Mutating a nanobody against a methyltransferase domain

A phenylalanine sits in a loop of the target, a methyltransferase domain-containing protein, where the starting nanobody meets it with both framework and CDR3 side chains. Around it lie acidic residues and a helix bearing small hydrophobic groups. All structures and binding outcomes described here come from computation, and none has been measured.

Target sequence: MWDERYAASDRVWSAGPNAEVERIVSPWPPGRALDLGAGEGRHAIWLASLGWRVTAVDFSAVGLGKGESEATRRGLAVDWAVADARSWQPSPGVLYDLVLVAYLHLPEDVLGRCRRWLAPGGALVVVGHALRNLTDGVGGPQDPALLHTLDELRAASEDLHVERCEELVRHTEGGDAIDAVLVARRPAA

Starting nanobody: QVQLVESGGGSVQAGGSLRLSCAASGVDPGFDSMGWFRQAPGKQREFVAAIALDDGTTYYADSVKGRFTITRDNAKNTMYLQMDSLKPEDTAVYYCNAYEEDDDGYSYAYWGQGTQVTVSS

Co-folded model of the target and the binder:
């Protein structure tokens, strides 16, 4: 039963990065990046291909294992860590030029802690389904606890310079989805 | 709606064995993997073991390699964790979990309520 269905699974990482993440991050000079909630590693692998030094964190050892296999096939190095993203934190003293949280809902207090991991001039980027997607969009989680509000994102980015905090329409084959996007930056030293 | 139910926890002397079970029920969700995490008082929840549902590949935390074995029974939608050579540091609440990732890359995590394992010295 399980084997038959899972043997026919599609590869998620082959789709590349989310388009808005790509648009936001592509112009930035590579540095050290954290992909929090990396799943099968589509963003981590993409960032590594641009020259970023990437740490990818997810609770799924299987997901990260598939990402590691793909990164190895492409000759890319990523630091893969199996952990619960809601309680994980980096080694003392480690700071990131990019902290990416894509399509993973973190509690406001956990997301707020991520700002302490930013290097001077580093950015926190959050992209995921907006709460409004339940009423006005298609797809995505139907559990409101997994969706983002702009108030939550603003609260998590106190003491950062907020460059973007908005809802966006993402066009999909099934119709329009509504995402929330945060880009917030720690002031340069 | 997916439900994960753990069983098989209890108390055992150091060096002993326990077998945990996790039964999955509800709508067929398309899980990519199932596994176990554990949490001791005052510590972070930590990974223990996982099994891929497409090809059966297994993963283990270094602290349990060679002592714990994860297996599955596809006919019963049940996953097992055989825990041998138990140590007091294995004392924790053990959580069954399942994971799936959709085509947009969104992760869905499912957790059981947990089962207590206590290992006396």

Numbering is sequential along each chain rather than by an antibody scheme. Each round mutates the nanobody and compares it with the best design so far, called the template.

Round 1 makes E101R in CDR3, which is expected to enhance affinity. Glu101 rests against the target's Val12, uncomfortably near the like charge of its Glu40. Arginine instead forms a salt bridge with the target's Asp58. Reversing the charge probably turns repulsion into attraction in this acidic patch, and the mutant becomes the template.

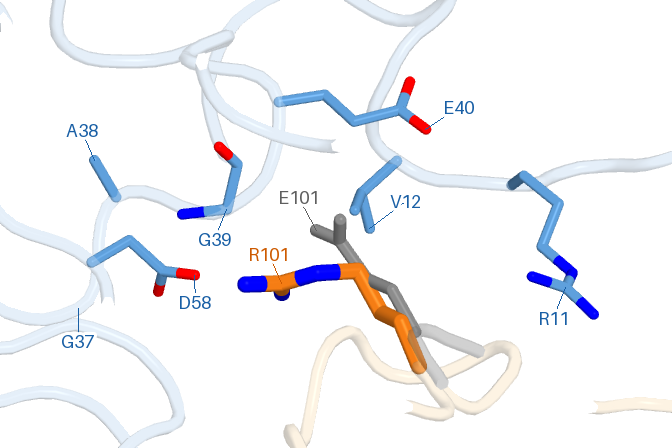
E101R near the target's Val12, Glu40 and Asp58, with the old side chain in gray, the new one in orange and target residues in blue. Only one of the repeated predictions is pictured each time, with dashes for its possible hydrogen bonds; the text goes by what most predictions agree on, which may be fewer bonds.

Round 2 combines D32G in CDR1, D54W in CDR2 and R101I. Predicted binding is reduced. Position 32 has no stable contact as either residue. Trp54 leans on the target's Tyr6 but gives up the aspartate's salt bridge to Lys66, while Ile101 only grazes Glu40 and cannot pair with Asp58. The nanobody's Asp104 also loses the target's His129. The broken charge pairs are plausible causes, though their shares are unknown, and the template stands.

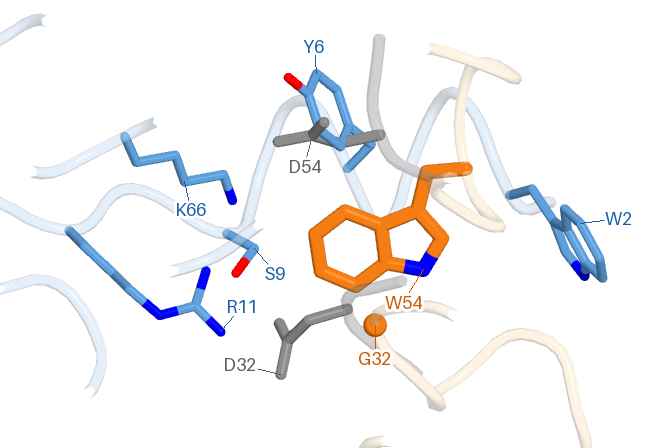
D54W and D32G, with the target's Tyr6 and Lys66.

Round 3 introduces S33N in CDR1 with A52N and Y59K in CDR2, a set predicted to be strongly deleterious. In the template, Ser33 and Ala52 touch the target's Val62, and Tyr59 covers its Ala61, Val62 and Gly65. The mutant has no reliable pose to inspect. Larger polar groups and a lysine in place of a ring may suit this nonpolar helix face poorly. None is kept.

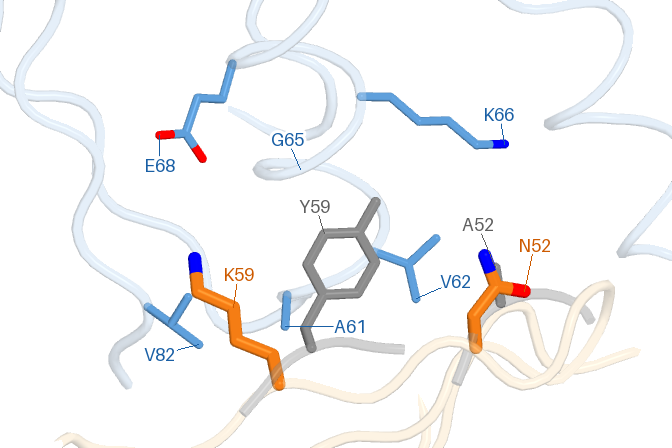
Y59K and A52N beside the target's Ala61, Val62 and Gly65.

Round 4 brings together A50L in CDR2, R101K and A109V in CDR3, and is expected to reduce affinity sharply. Beforehand, Ala50 brushes the target's Ala61 and Val62, Arg101 pairs with Asp58, and Ala109 touches Phe59. The mutant cannot be placed with confidence. Leucine might crowd the helix, or lysine might imitate arginine poorly, but no single cause can be identified. The template is retained.

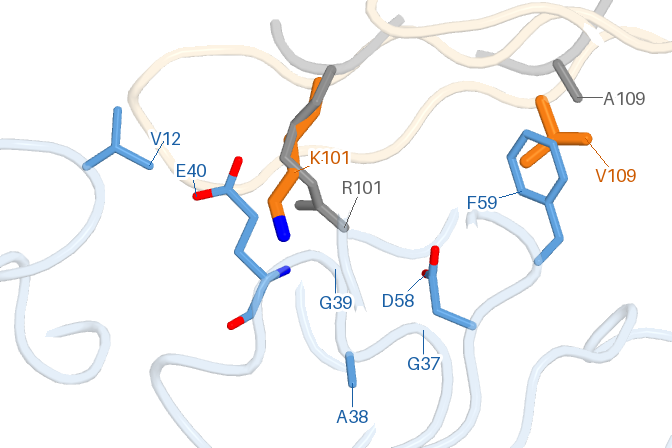
R101K and A109V near the target's Glu40, Asp58 and Phe59.

Round 5 tests A109Y, which is predicted to stabilize the complex. Where alanine touches only the target's Phe59, tyrosine lies against both Phe59 and Asp58 and hydrogen-bonds to the aspartate. The nanobody's Trp111 now reaches Phe59 too. A ring bearing a hydroxyl seems well matched to these aromatic and acidic neighbors, and Tyr109 joins the template.

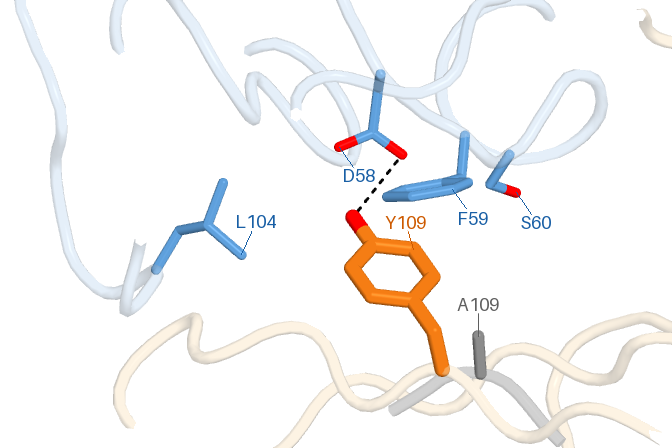
A109Y beside the target's Asp58 and Phe59.

Round 6 makes S33A along with G105Y and Y106D in CDR3. Predicted binding is improved. Ala33 keeps serine's contact with the target's Val62. Gly105 barely reaches the target's Tyr103, whereas Tyr105 lies against Arg11, Val12 and Arg42 and hydrogen-bonds to the Arg11 backbone. Tyr106 had contacted the target's Tyr103, Leu104, Pro141, Leu146 and His105 backbone; Asp106 instead touches His105 and hydrogen-bonds to His129. The framework's Phe37 and Arg45 also gain contact with the target's Asp84. Shifting the ring along the loop may use the surface better, but credit belongs to the set, and all three are carried forward.

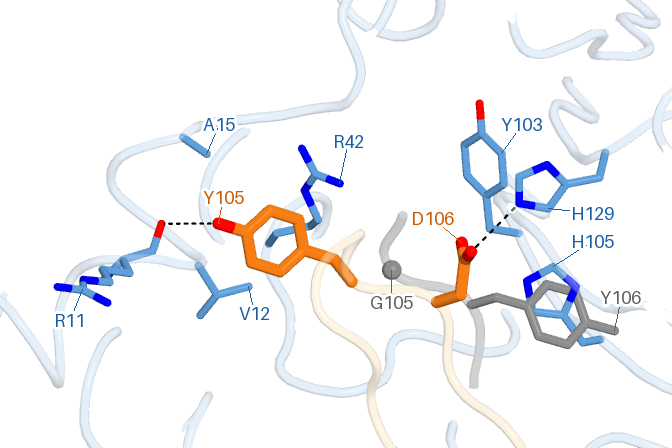
Y106D and G105Y among the target's Arg11, Val12, Arg42, His105 and His129.

In round 7, the CDR3 mutation S107I is predicted to be neutral. Serine skims the target's Gly39, Tyr103 and His105; isoleucine sits against Gly39 and makes a backbone hydrogen bond to His105. The nanobody's Tyr99 gains a hydrogen bond to Glu40, while its Gln44 loses one to the Ser87 backbone. These changes may cancel, and the template stays.

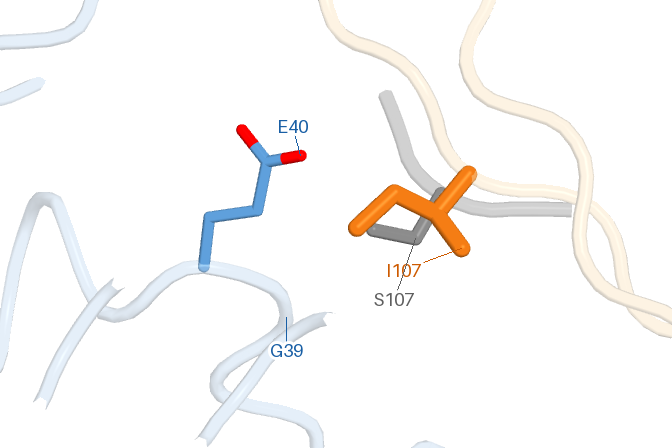
S107I near the target's Gly39 and Glu40.

Round 8 makes M34L in CDR1, and the result is far inferior by the score. Neither side chain holds a steady contact with the target here, so direct interactions do not explain it. Elsewhere, the nanobody's Phe37 loses the target's Ala83 and Asp84, and its Tyr108 loses His105. Branched leucine may disturb the nanobody's internal packing. Met34 is retained.

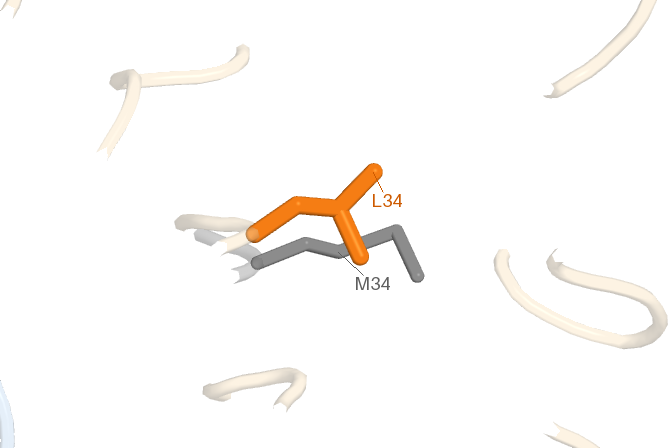
M34L, with no target residue close enough to be drawn.

Round 9 pairs Y105G with Y109G, and is predicted to destabilize the complex severely. Gly105 only grazes the target's Arg42 and Tyr103, giving up the tyrosine's hold on Arg11 and Val12. Gly109 scarcely reaches Phe59 and loses the hydrogen bond to Asp58. The pose shifts, and framework contacts with the target's Asp84 disappear. The rings probably anchor CDR3 together, although glycine's flexibility may also hurt. Both tyrosines stay.

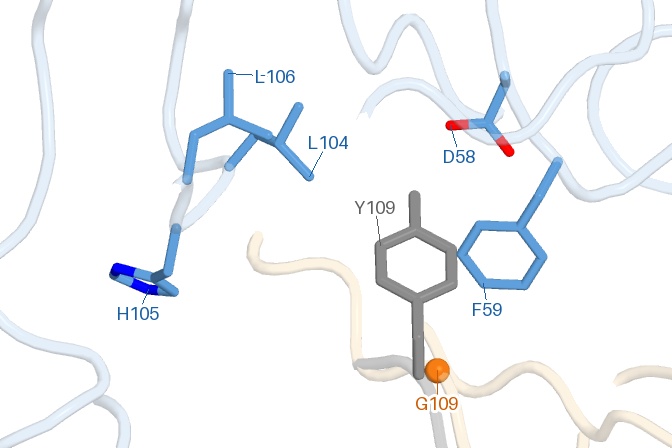
Y109G beside the target's Asp58 and Phe59.

Round 10 tries Y109I, which is expected to reduce affinity. Isoleucine still contacts the target's Phe59 but, unlike tyrosine, neither touches nor hydrogen-bonds to Asp58. The nanobody's Trp111 also loses the target's Arg86. Hydrophobic bulk alone appears insufficient, and the template keeps Tyr109.

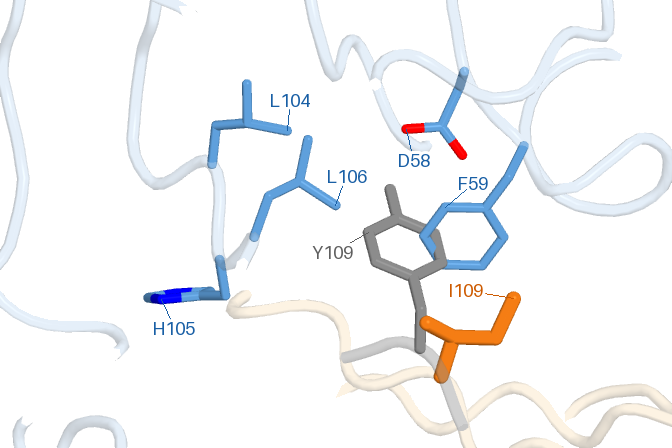
Y109I beside the target's Asp58 and Phe59.

Round 11 combines P29E and F31V in CDR1 with Y99R in CDR3. Predicted binding is essentially unchanged. Positions 29 and 31 lack stable contacts before and after. Tyr99 rests on the target's Ser60 and Gly63; arginine keeps Ser60 and forms a salt bridge with Glu40. Meanwhile, the nanobody's Asp32 comes near Glu40, its Arg101 stops packing there, and its Tyr109 no longer packs against Asp58. These costs, or the CDR1 mutations, may offset the new pair. The set is not adopted.

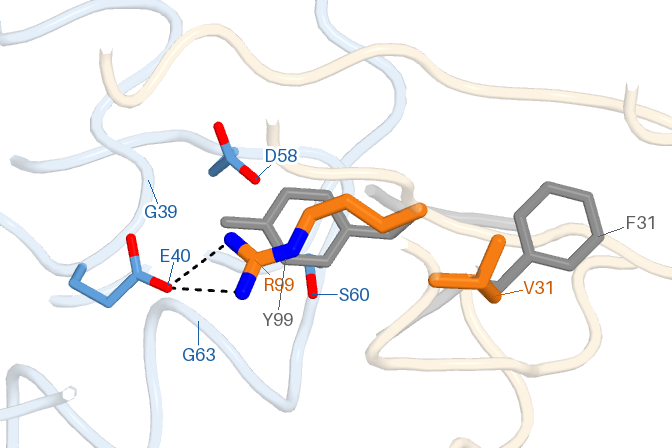
Y99R and F31V, with the target's Glu40, Ser60 and Gly63.

Round 12 makes A52S, with no appreciable effect on predicted binding. Serine touches the target's Val62 as alanine does, although the nanobody's Asp106 no longer packs against His105. Either small side chain seems to fit, and the template keeps alanine.

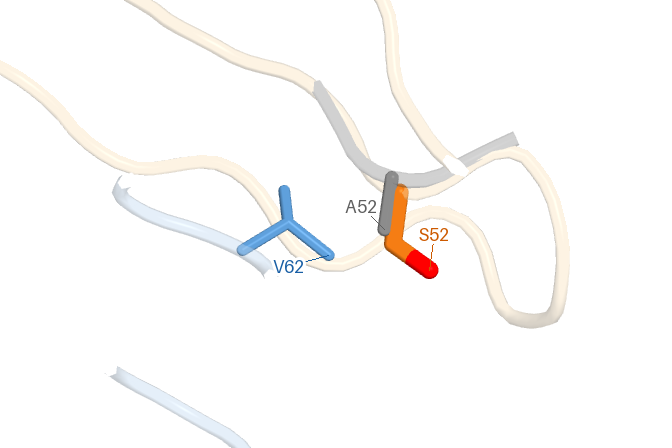
A52S next to the target's Val62.

Round 13 joins Y99R and S107I, a pair predicted to be beneficial. Arg99 trades tyrosine's contacts with the target's Ser60 and Gly63 for a salt bridge to Glu40. Ile107, like the serine before it, touches the target only lightly, here at Gly39, Glu40 and His105. The nanobody's Tyr105 leaves Val12 for Tyr103 and Arg170, and its Asp32 again approaches Glu40. The salt bridge is a likely contributor, but each mutation has appeared in a neutral round, so the gain may depend on their combination or on leaving CDR1 intact. Both enter the template.

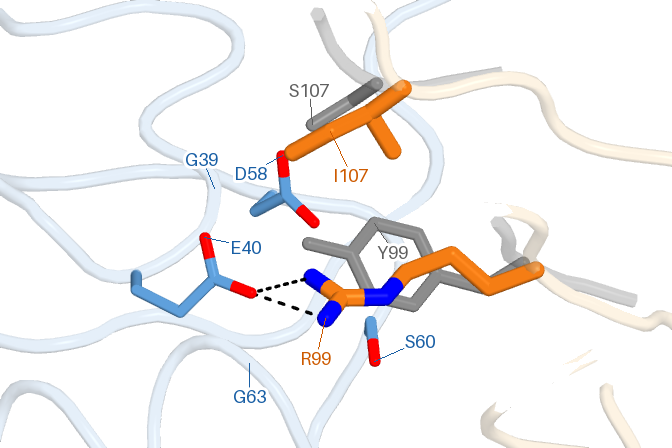
Y99R and S107I near the target's Gly39, Glu40 and Ser60.

Round 14 tests D32L. Predicted binding is greatly reduced. Leucine removes a like-charge encounter with the target's Glu40 and touches Glu40, Val62 and Lys66. However, the nanobody's Arg99 switches from Glu40 to Asp58, and its Arg45 loses a salt bridge to Asp84. Asp32 may help position Arg99, so relieving an apparent repulsion could upset a wider charge network. The aspartate stays.

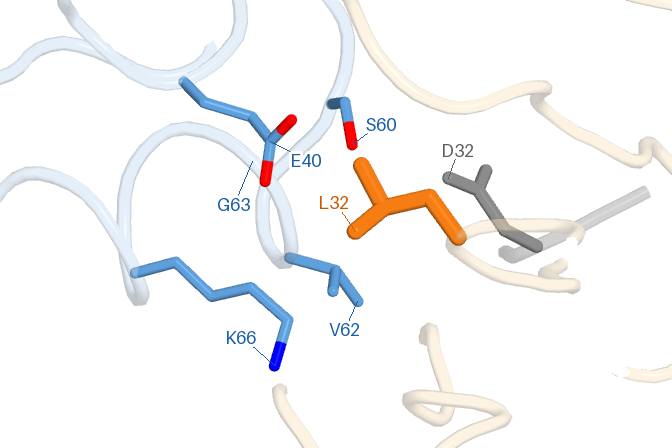
D32L among the target's Glu40, Val62 and Lys66.

Round 15 makes R99L, which is expected to reduce affinity markedly. Leucine contacts the target's Ser60 but cannot replace the salt bridge to Glu40, and the nanobody's Tyr105 loses Tyr103 and Arg170. Lacking both arginine's charge and the earlier tyrosine's polar ring, leucine seems a poor partner for this acidic patch. Arg99 is kept.

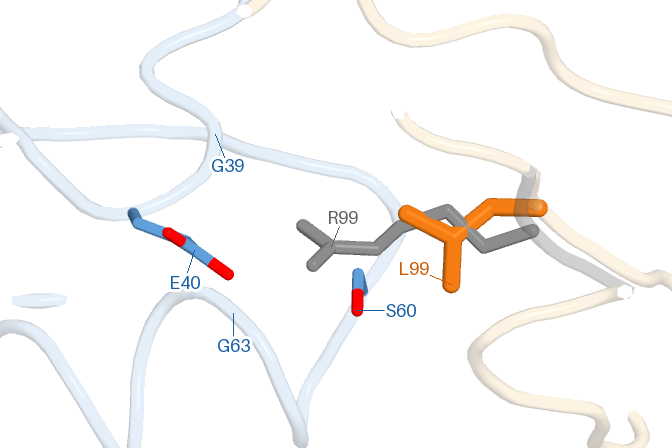
R99L near the target's Glu40 and Ser60.

The best design overall is the template from round 13, carrying S33A, Y99R, E101R, G105Y, Y106D, S107I and A109Y. It is far superior to the starting nanobody by the score, and its interface is modelled with confidence.

Final nanobody: QVQLVESGGGSVQAGGSLRLSCAASGVDPGFDAMGWFRQAPGKQREFVAAIALDDGTTYYADSVKGRFTITRDNAKNTMYLQMDSLKPEDTAVYYCNARERDDDYDIYYYWGQGTQVTVSS

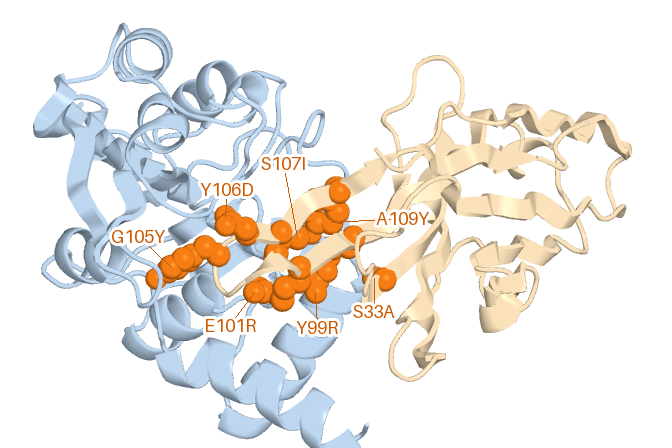
The final complex, with the target in pale blue, the nanobody in pale orange and side chains that differ from the start as orange spheres.

For this target, the predictions favor a CDR3 that combines positive charge with aromatic rings. Arginines at 99 and 101 suit the acidic patch, both pairing with the target's Glu40 in the final model. Tyrosine at 109 serves the target's Phe59 and Asp58 together. Tyr105 and Asp106, adopted jointly, reach its Arg42 and histidines respectively, and Ile107 is favored alongside Arg99. Against the Val62 helix, the preferred designs keep small residues at 33, 50 and 52, a ring at 59, and Asp54 opposite the target's Lys66. The framework's Phe37, Arg45 and Phe47 complete the interface around the target's Val82 to Asp84.

The predictions disfavor an acid at 101, aliphatic replacements for the arginines or Tyr109, removal of both new tyrosines, and larger polar groups introduced together against the helix. They also favor leaving the nanobody's Asp32 and Met34 in place, although neither makes a favorable contact with the target in the final model.